# Design review: a minibinder against a bacterial DUF2283 domain-containing protein

Target sequence: MRITYDTQADALYIQLREGKFVRNQEVAEGVILDIGEGDVLLGIEILEASTRLSPGDLARVEVLMPLEWVSTSS

Starting binder sequence: SEVEAAAKGPPDPEEQPYVERLEGMPIHERGPVAEEMLAKLSELRTRRIVLNLSKPNKRYMKRKVDALLAQ

A model of the two together, with the target as the first chain:
């Protein structure tokens, strides 16, 4: 997963996977899904990101994974 | 804004391929095309192309073009 910010456009891009782009789908104002072949989600684009996200959100990314999902032992 | 008002209208045959090209790529990849349009065409024609894009593409491209012209 790669996250990039374009300071000129004030646009955040979250790349989830590579694939052939098919279409943009705006699901909320300034929040766009990049849809690829096979109806797969390639990424998320957030326009005017400085107004849609707080500065703390832009400065920090946390990944919280429940480790119990990877363990089936009892 | 005077350039934006003058840019209203449908794209001409040299401009239409840029509209199609931009609509066929993800938004985050469209910045270099803005540089190309300003270098090969003009501000007026570049803004006409942008005005003929779909809504999210138009917002991204307008901001990008404005930034490039301001530097």
């Amino acid at each position: 997963m790669r996250i990039t910010y374009d300071t000129q456009a004030d646009a955040l891009y979250i790349q989830l996977r590579e694939g052939k782009f098919v279409r943009n789908q705006e699901v909320a104002e300034g929040v766009i899904l990049d849809i690829g072949e096979g109806d797969v989600l390639l990424g998320i684009e957030i326009l005017e990101a400085s107004t849609r996200l707080s500065p703390g959100d832009l400065a920090r990314v946390e990944v919280l994974m429940p480790l119990e999902w990877v363990s089936t032992s009892s | 804004s005077e350039v934006e008002a003058a840019a209203k209208g449908p794209p001409d045959p040299e401009e239409q391929p840029y509209v199609e090209r931009l609509e066929g790529m993800p938004i985050h990849e469209r910045g270099p095309v803005a540089e190309e349009m300003l270098a090969k065409l003009s501000e007026l024609r570049t803004r006409r192309i942008v005005l003929n894009l779909s809504k999210p593409n138009k917002r991204y491209m307008k901001r990008k073009v404005d930034a490039l012209l301001a530097q």

All structures and binding effects described here are computed predictions, not measurements.

## Step 1: K8N+R30L+L51K

Binder R30 grazes target N24, while K8 and L51 make no lasting contact. The variant shows far poorer predicted binding than the starting design, and no reliable pose emerges. The contacts do not explain so large a loss.

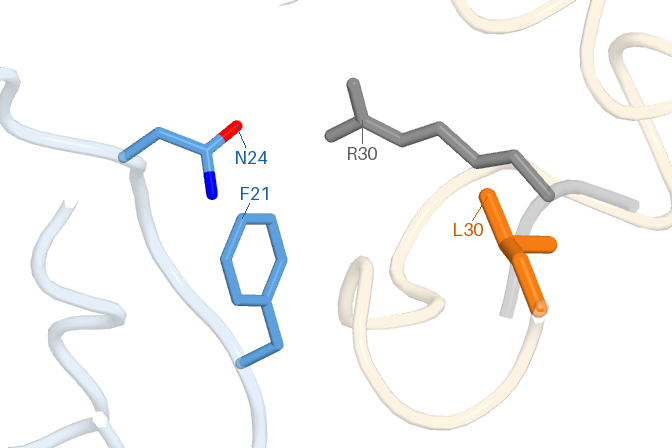
R30L near target F21 and N24, with the old side chain gray, the new one orange and target residues blue. In every panel, a dashed line is a polar contact in that particular model; a bond that most other predictions lack is treated as absent in the text.

## Step 2: R59L+A67E+Q71E

Binder R59 forms a salt bridge with target E26 and lies against L47, close to the like-charged R52. Binder A67 rests on target Q8, which Q71 only brushes. Set against the current lead, the variant is predicted to be a weaker binder. L59 meets target L47 and E48, E67 stays on Q8, and E71 hydrogen-bonds to it. Losing a positive charge and adding two negative ones may suit this acidic surface poorly.

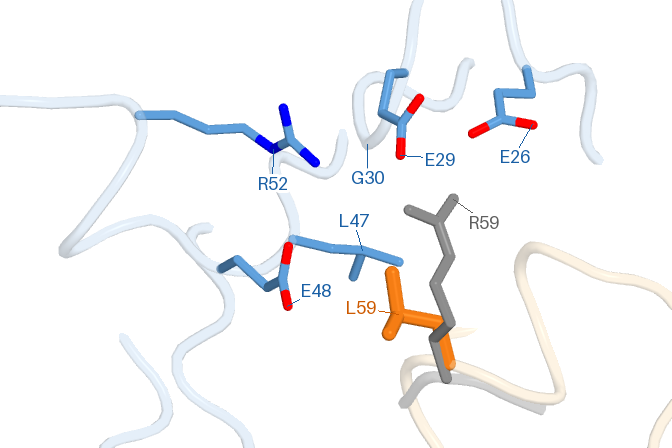
R59L among target E26, L47, E48 and R52.

## Step 3: I27R+Y60A+R63E

Binder I27 touches target N24, I32 and E45, with a backbone hydrogen bond to E45. Y60 hydrogen-bonds to target D6 and covers A9, A11 and L47. R63 lies on target A9 and D10 and pairs with E48. In a word, the prediction is worse, and by a wide margin. No dependable complex is found, plausibly because nonpolar packing is stripped away while E63 faces acidic neighbours.

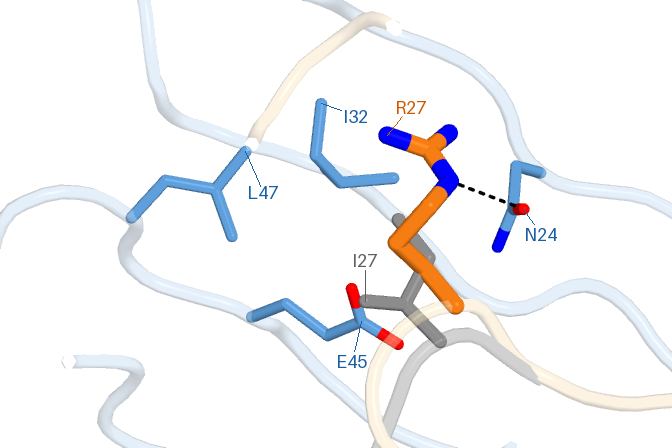
I27R beside target N24, I32, E45 and L47.

## Step 4: I27H+Y60N+R63N

The same binder positions, which contact target I32, L47 and E48 among others, now receive polar side chains. Predicted affinity turns out far lower, with no trustworthy pose. Asparagine is probably too short to replace either the tyrosine ring or the arginine's reach, although the three effects cannot be separated.

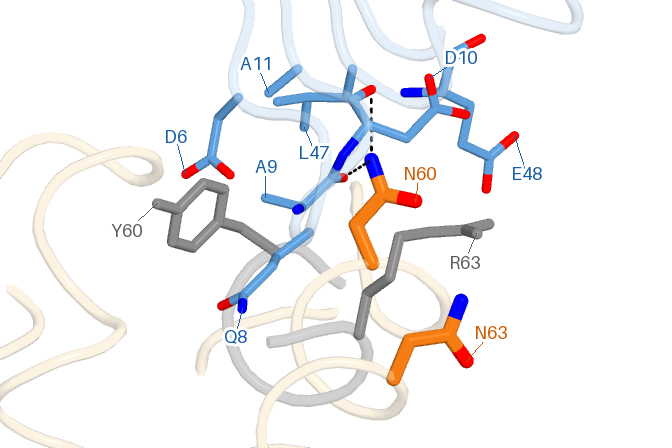
Y60N+R63N with target D6, A9, D10, L47 and E48.

## Step 5: R30L+P32A+R63K

Binder R30 skims target N24, P32 has no regular partner, and R63 bridges to target E48. The variant shows much poorer modelled binding and cannot be placed with confidence. Lysine keeps the charge, so the cause may be its different geometry or a change in the helix carrying binder I27 and H28.

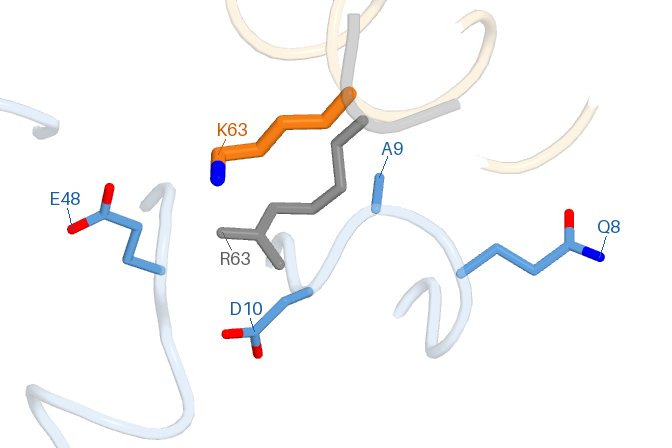
R63K near target Q8, A9, D10 and E48.

## Step 6: P13A+R59V

Binder P13 sits in a loop without steady target contact, while R59 pairs with target E26 near R52. Compared with the current lead, the variant is a stronger predicted binder, and both substitutions are carried forward. V59 nestles against target L47 and E48, and binder K55 gains a salt bridge to target E29. That bridge and relief from R52 repulsion may outweigh the lost pairing, though P13A could also contribute.

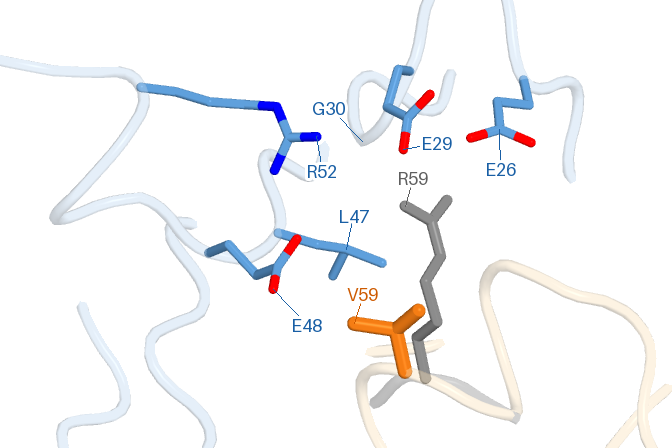
R59V among target E26, E29, L47, E48 and R52.

## Step 7: V59L+L68F

Binder V59 contacts target L47 and E48, and L68 just reaches target Q8. The computed verdict, in short, is much worse. L59 retains only E48 and F68 finds no steady partner, although binder R30 gains a hydrogen bond to target N24 and K64 meets target A9. Leucine at 59 has now featured in two losses and may fit poorly, but neither isolates it.

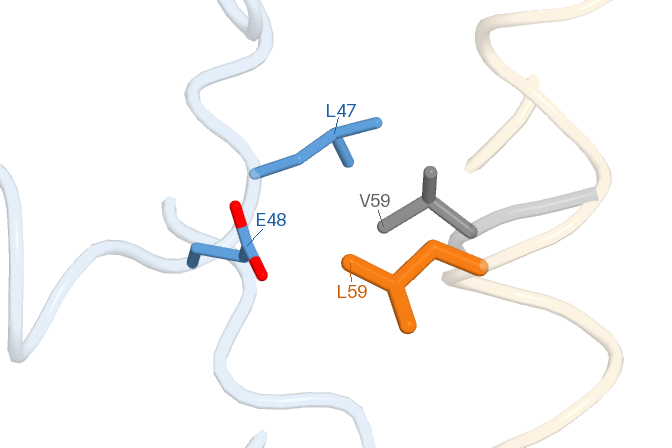
V59L beside target L47 and E48.

## Step 8: Y60D+R63K

Binder Y60 spans target D6, A9, A11 and L47, and R63 pairs with target E48. Computed affinity comes out far lower, and the pose is uncertain. Aspartate likely gives up the ring's packing while bringing a negative charge toward target D6.

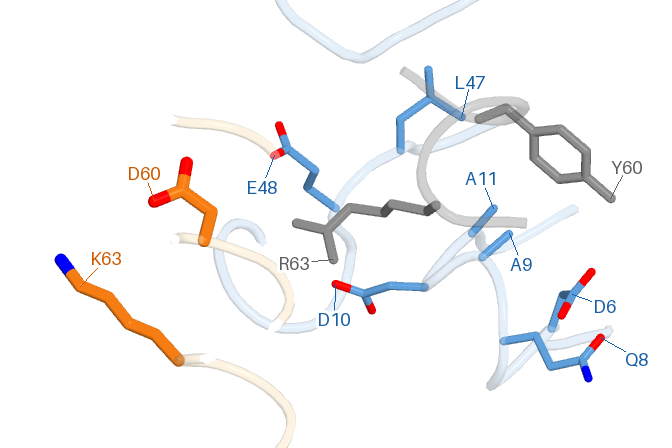
Y60D+R63K, laid onto the earlier design's pose, near target D6, D10, L47 and E48.

## Step 9: Y60L+L68H

Binder Y60 supplies both packing and a hydrogen bond to target D6, whereas L68 hardly reaches target Q8. The variant shows far poorer binding in the prediction, with no convincing placement. Leucine is nonpolar but lacks the ring and hydroxyl, which suggests that hydrophobicity alone is insufficient at 60. L68H may share the blame.

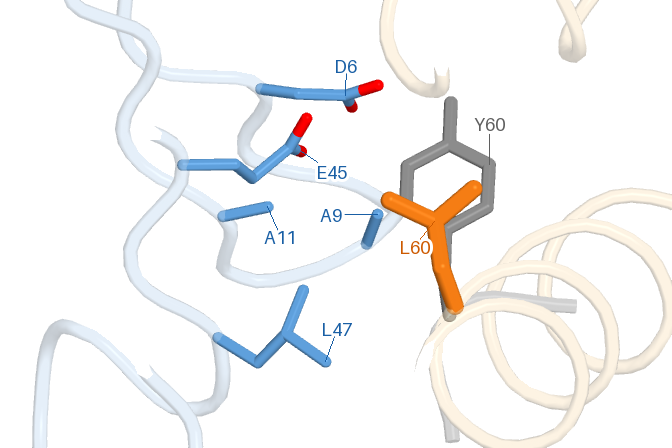
Y60L with target D6, A9, A11 and L47.

## Step 10: H28M+N57I

Binder H28 leans on target Y13 and E45, hydrogen-bonding to E45 through both backbone and side chain. Binder N57 has no stable contact. Against the current lead, the variant is expected to be a much weaker binder. Its pose is unresolved, perhaps because methionine cannot reproduce histidine's side-chain hydrogen bond.

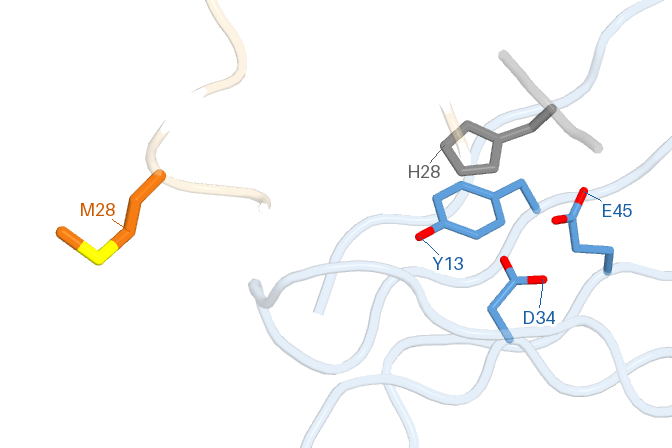
H28M, overlaid on the earlier design's pose, beside target Y13, D34 and E45.

## Step 11: Y60V+K64Y

Binder Y60 and K64 both engage target D6, by hydrogen bond and salt bridge respectively, and K64 also bonds to target Q8. Put briefly, the prediction is far worse. No reliable complex emerges, which is consistent with removing both partners of D6 at once.

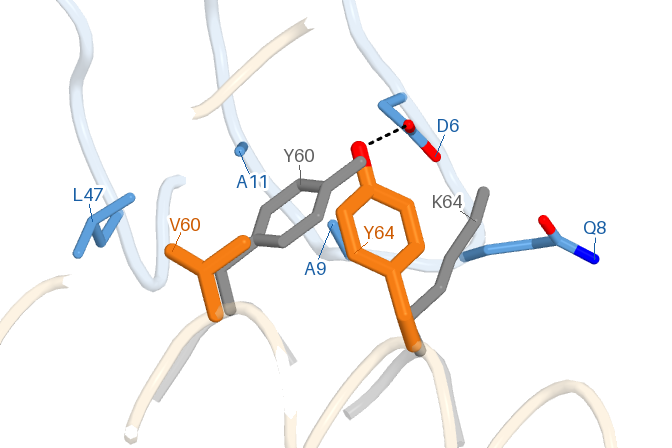
Y60V+K64Y near target D6, Q8, A9, A11 and L47.

## Step 12: R30L+L44V+V59R

Binder R30 grazes target N24, L44 makes no steady contact, and V59 rests on target L47 and E48. Predicted affinity turns out far higher, and this variant becomes the current lead. The restored R59 bridges to both target E26 and E29, despite nearby R52. Binder N57 and Q71 gain hydrogen bonds to target N24 and Q8 respectively, and K64 adds packing against target A9.

Neither L30 nor V44 holds a target contact, so any benefit from them is probably indirect, perhaps through how the helices settle. R30L also appeared in two heavy losses, and removing R59 accompanied a gain, so context seems to matter.

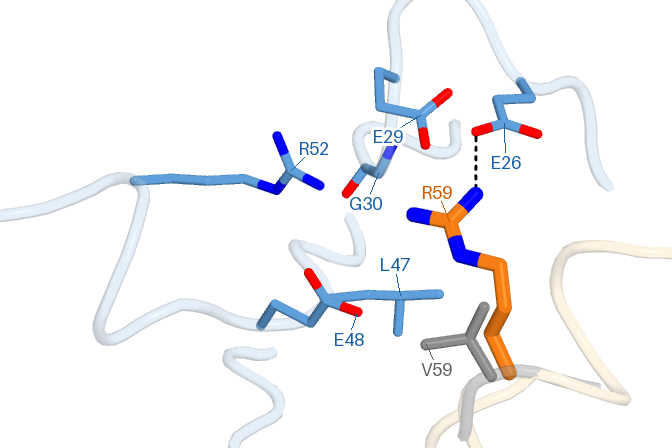
V59R among target E26, E29, L47, E48 and R52.

## Step 13: E35R+R63K

Binder E35 has no regular partner. R63 lies on target A9 and D10, and its salt bridge now goes to D10. The variant shows essentially unchanged predicted binding and is not adopted. R35 hydrogen-bonds to target Q8, while K63 touches target A9 and E48 without a salt bridge. The gain and loss may cancel, or both may be minor.

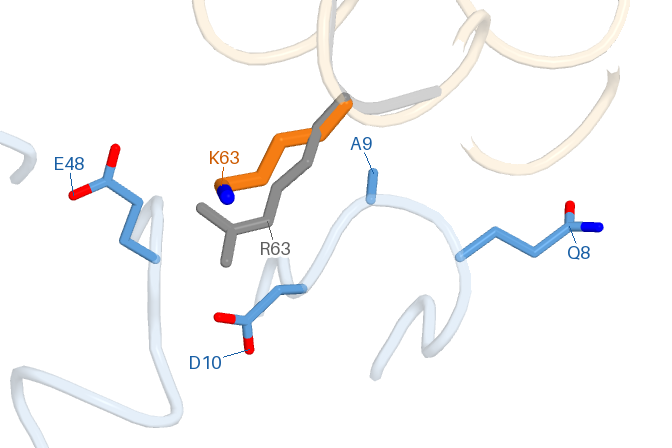
R63K beside target Q8, A9, D10 and E48.

## Step 14: Y60Q+K64L+A67L

Binder Y60 and K64 hold target D6, and K64 and A67 contact target Q8. Set beside the current lead, the variant is modelled as a far weaker binder, with no credible pose. Added leucine bulk apparently cannot make up for losing the aromatic ring and the positive charge.

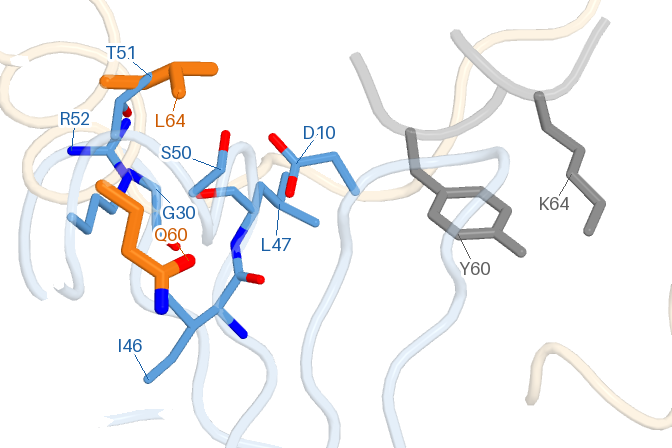
Y60Q+K64L, laid onto the earlier design's pose, with target D10, G30, L47 and R52.

## Step 15: K8A+L22A

Neither binder K8, in a loop, nor L22, in the second helix, makes steady target contact. In a word, the prediction is neutral, and the current lead stays. The alanines make no lasting contact either, suggesting that these positions contribute little to recognition.

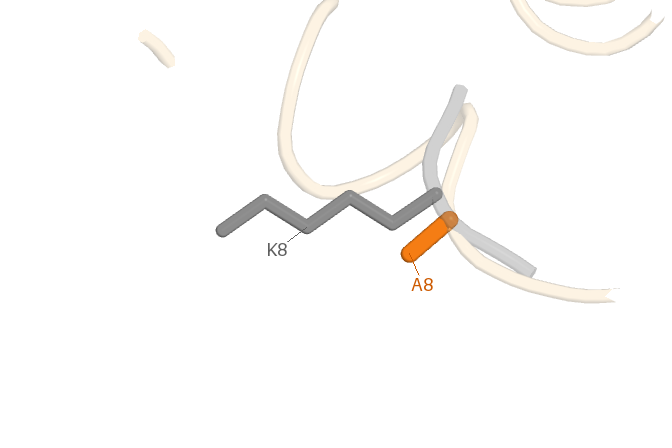
K8A, with no target residue close enough to be drawn.

## Step 16: R59V+K64L

Binder R59 pairs with target E26 and E29, while K64 pairs with target D6 and contacts Q8 and A9. Modelled affinity ends up far lower. The binder adopts a different pose, in which neither new residue holds a contact. Since valine at 59 was acceptable in step 6, suspicion falls on K64L or on losing both charges together.

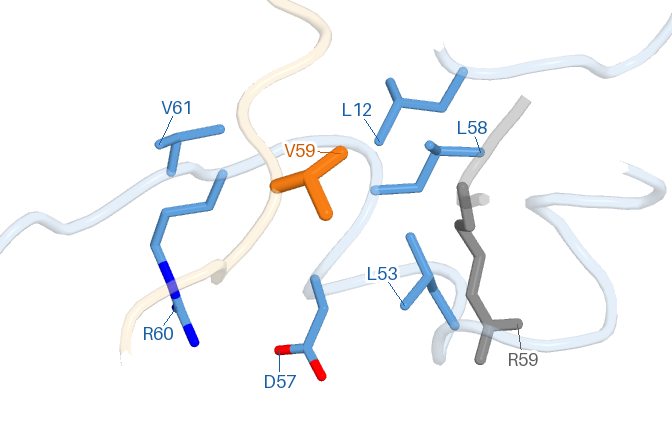
R59V, with the old binder laid onto the new pose, near target L12, L53, D57 and L58.

## Step 17: K58R+R63K

Binder K58 has no consistent contact, and R63 bridges to target D10. The variant shows about the same computed binding, so neither substitution is kept. R58 stays unengaged, and K63 again meets target A9 and E48. Lysine at 63 seems tolerated here, hinting that the losses in steps 5 and 8 came from the accompanying substitutions or the earlier backgrounds.

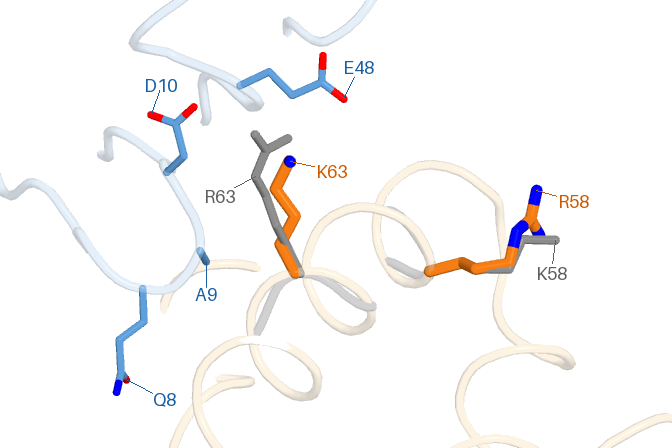
K58R+R63K with target Q8, A9, D10 and E48.

## Step 18: P26G+H28L

Binder P26 sits in a loop against target F21, and H28 engages target Y13 and E45. Relative to the current lead, the variant is a weaker predicted binder. G26 only skims target F21 and D34, and L28 keeps Y13 but loses E45. Binder I27 trades target I32 for Y13 and loses its backbone bond to E45, while Q71 loses its bond to target Q8. A more flexible loop and the missing histidine probably loosen this patch.

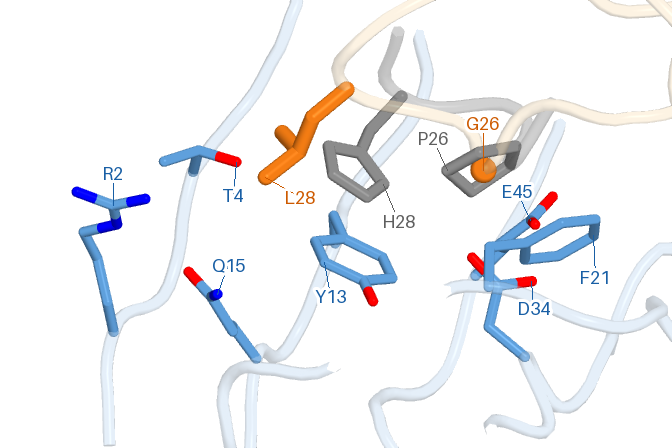
P26G+H28L near target Y13, F21, D34 and E45.

## Step 19: E20A+R59K

Binder E20 has no steady partner, while R59 bridges to target E26 and E29. Summed up in a word, the prediction is neutral, and the current lead stands. A20 remains unengaged. K59 keeps the bridge to target E29 and touches L47, still near R52. That packing may offset the lost E26 bridge.

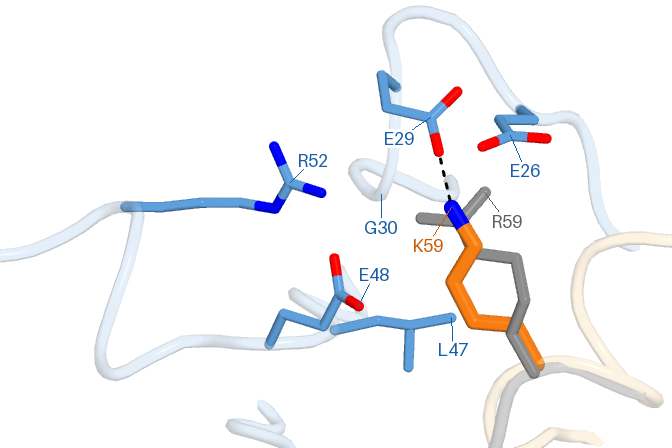
R59K among target E26, E29, L47 and R52.

## The final design and what the target wants

The best design comes from step 12. It differs from the start by P13A+R30L+L44V, has a confidently modelled interface, and is predicted to bind far better. None of these three residues makes steady target contact, so they presumably act by repositioning those that do.

Final sequence: SEVEAAAKGPPDAEEQPYVERLEGMPIHELGPVAEEMLAKLSEVRTRRIVLNLSKPNKRYMKRKVDALLAQ

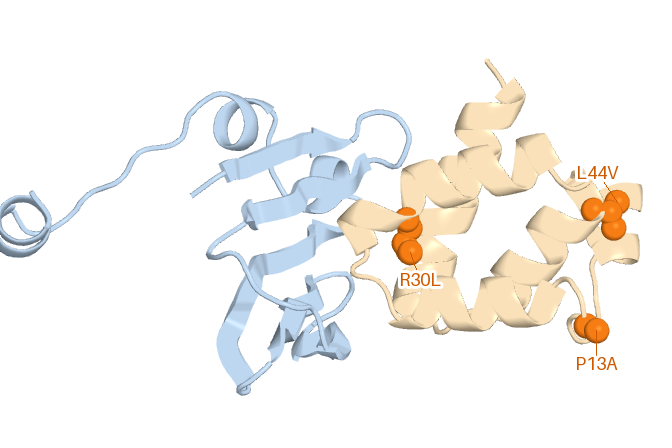
The final complex, with the target pale blue, the binder pale orange and side chains that differ from the start as orange spheres.

The predictions favor two binder patches, although no substitution was tested alone. In the first, P26 and I27 offer nonpolar surfaces to target F21 and I32, while H28 lies on target Y13 and joins the I27 backbone in hydrogen-bonding to target E45.

The second is a basic helix face built around Y60, whose ring covers target A9, A11 and L47 and whose hydroxyl can bond to D6. Every variant replacing this tyrosine fares far worse. Around it, the predictions favor lysine at 64 for target D6 and Q8, and accept arginine or lysine at 59 and 63. Binder K55 adds a salt bridge to target E29, and N57 and Q71 add hydrogen bonds. Position 59 depends on context, since valine also serves in one background.

The predictions argue against adding acidic residues to this face, placing leucine at 59, removing the charge at 64, or exchanging H28 for a nonpolar side chain.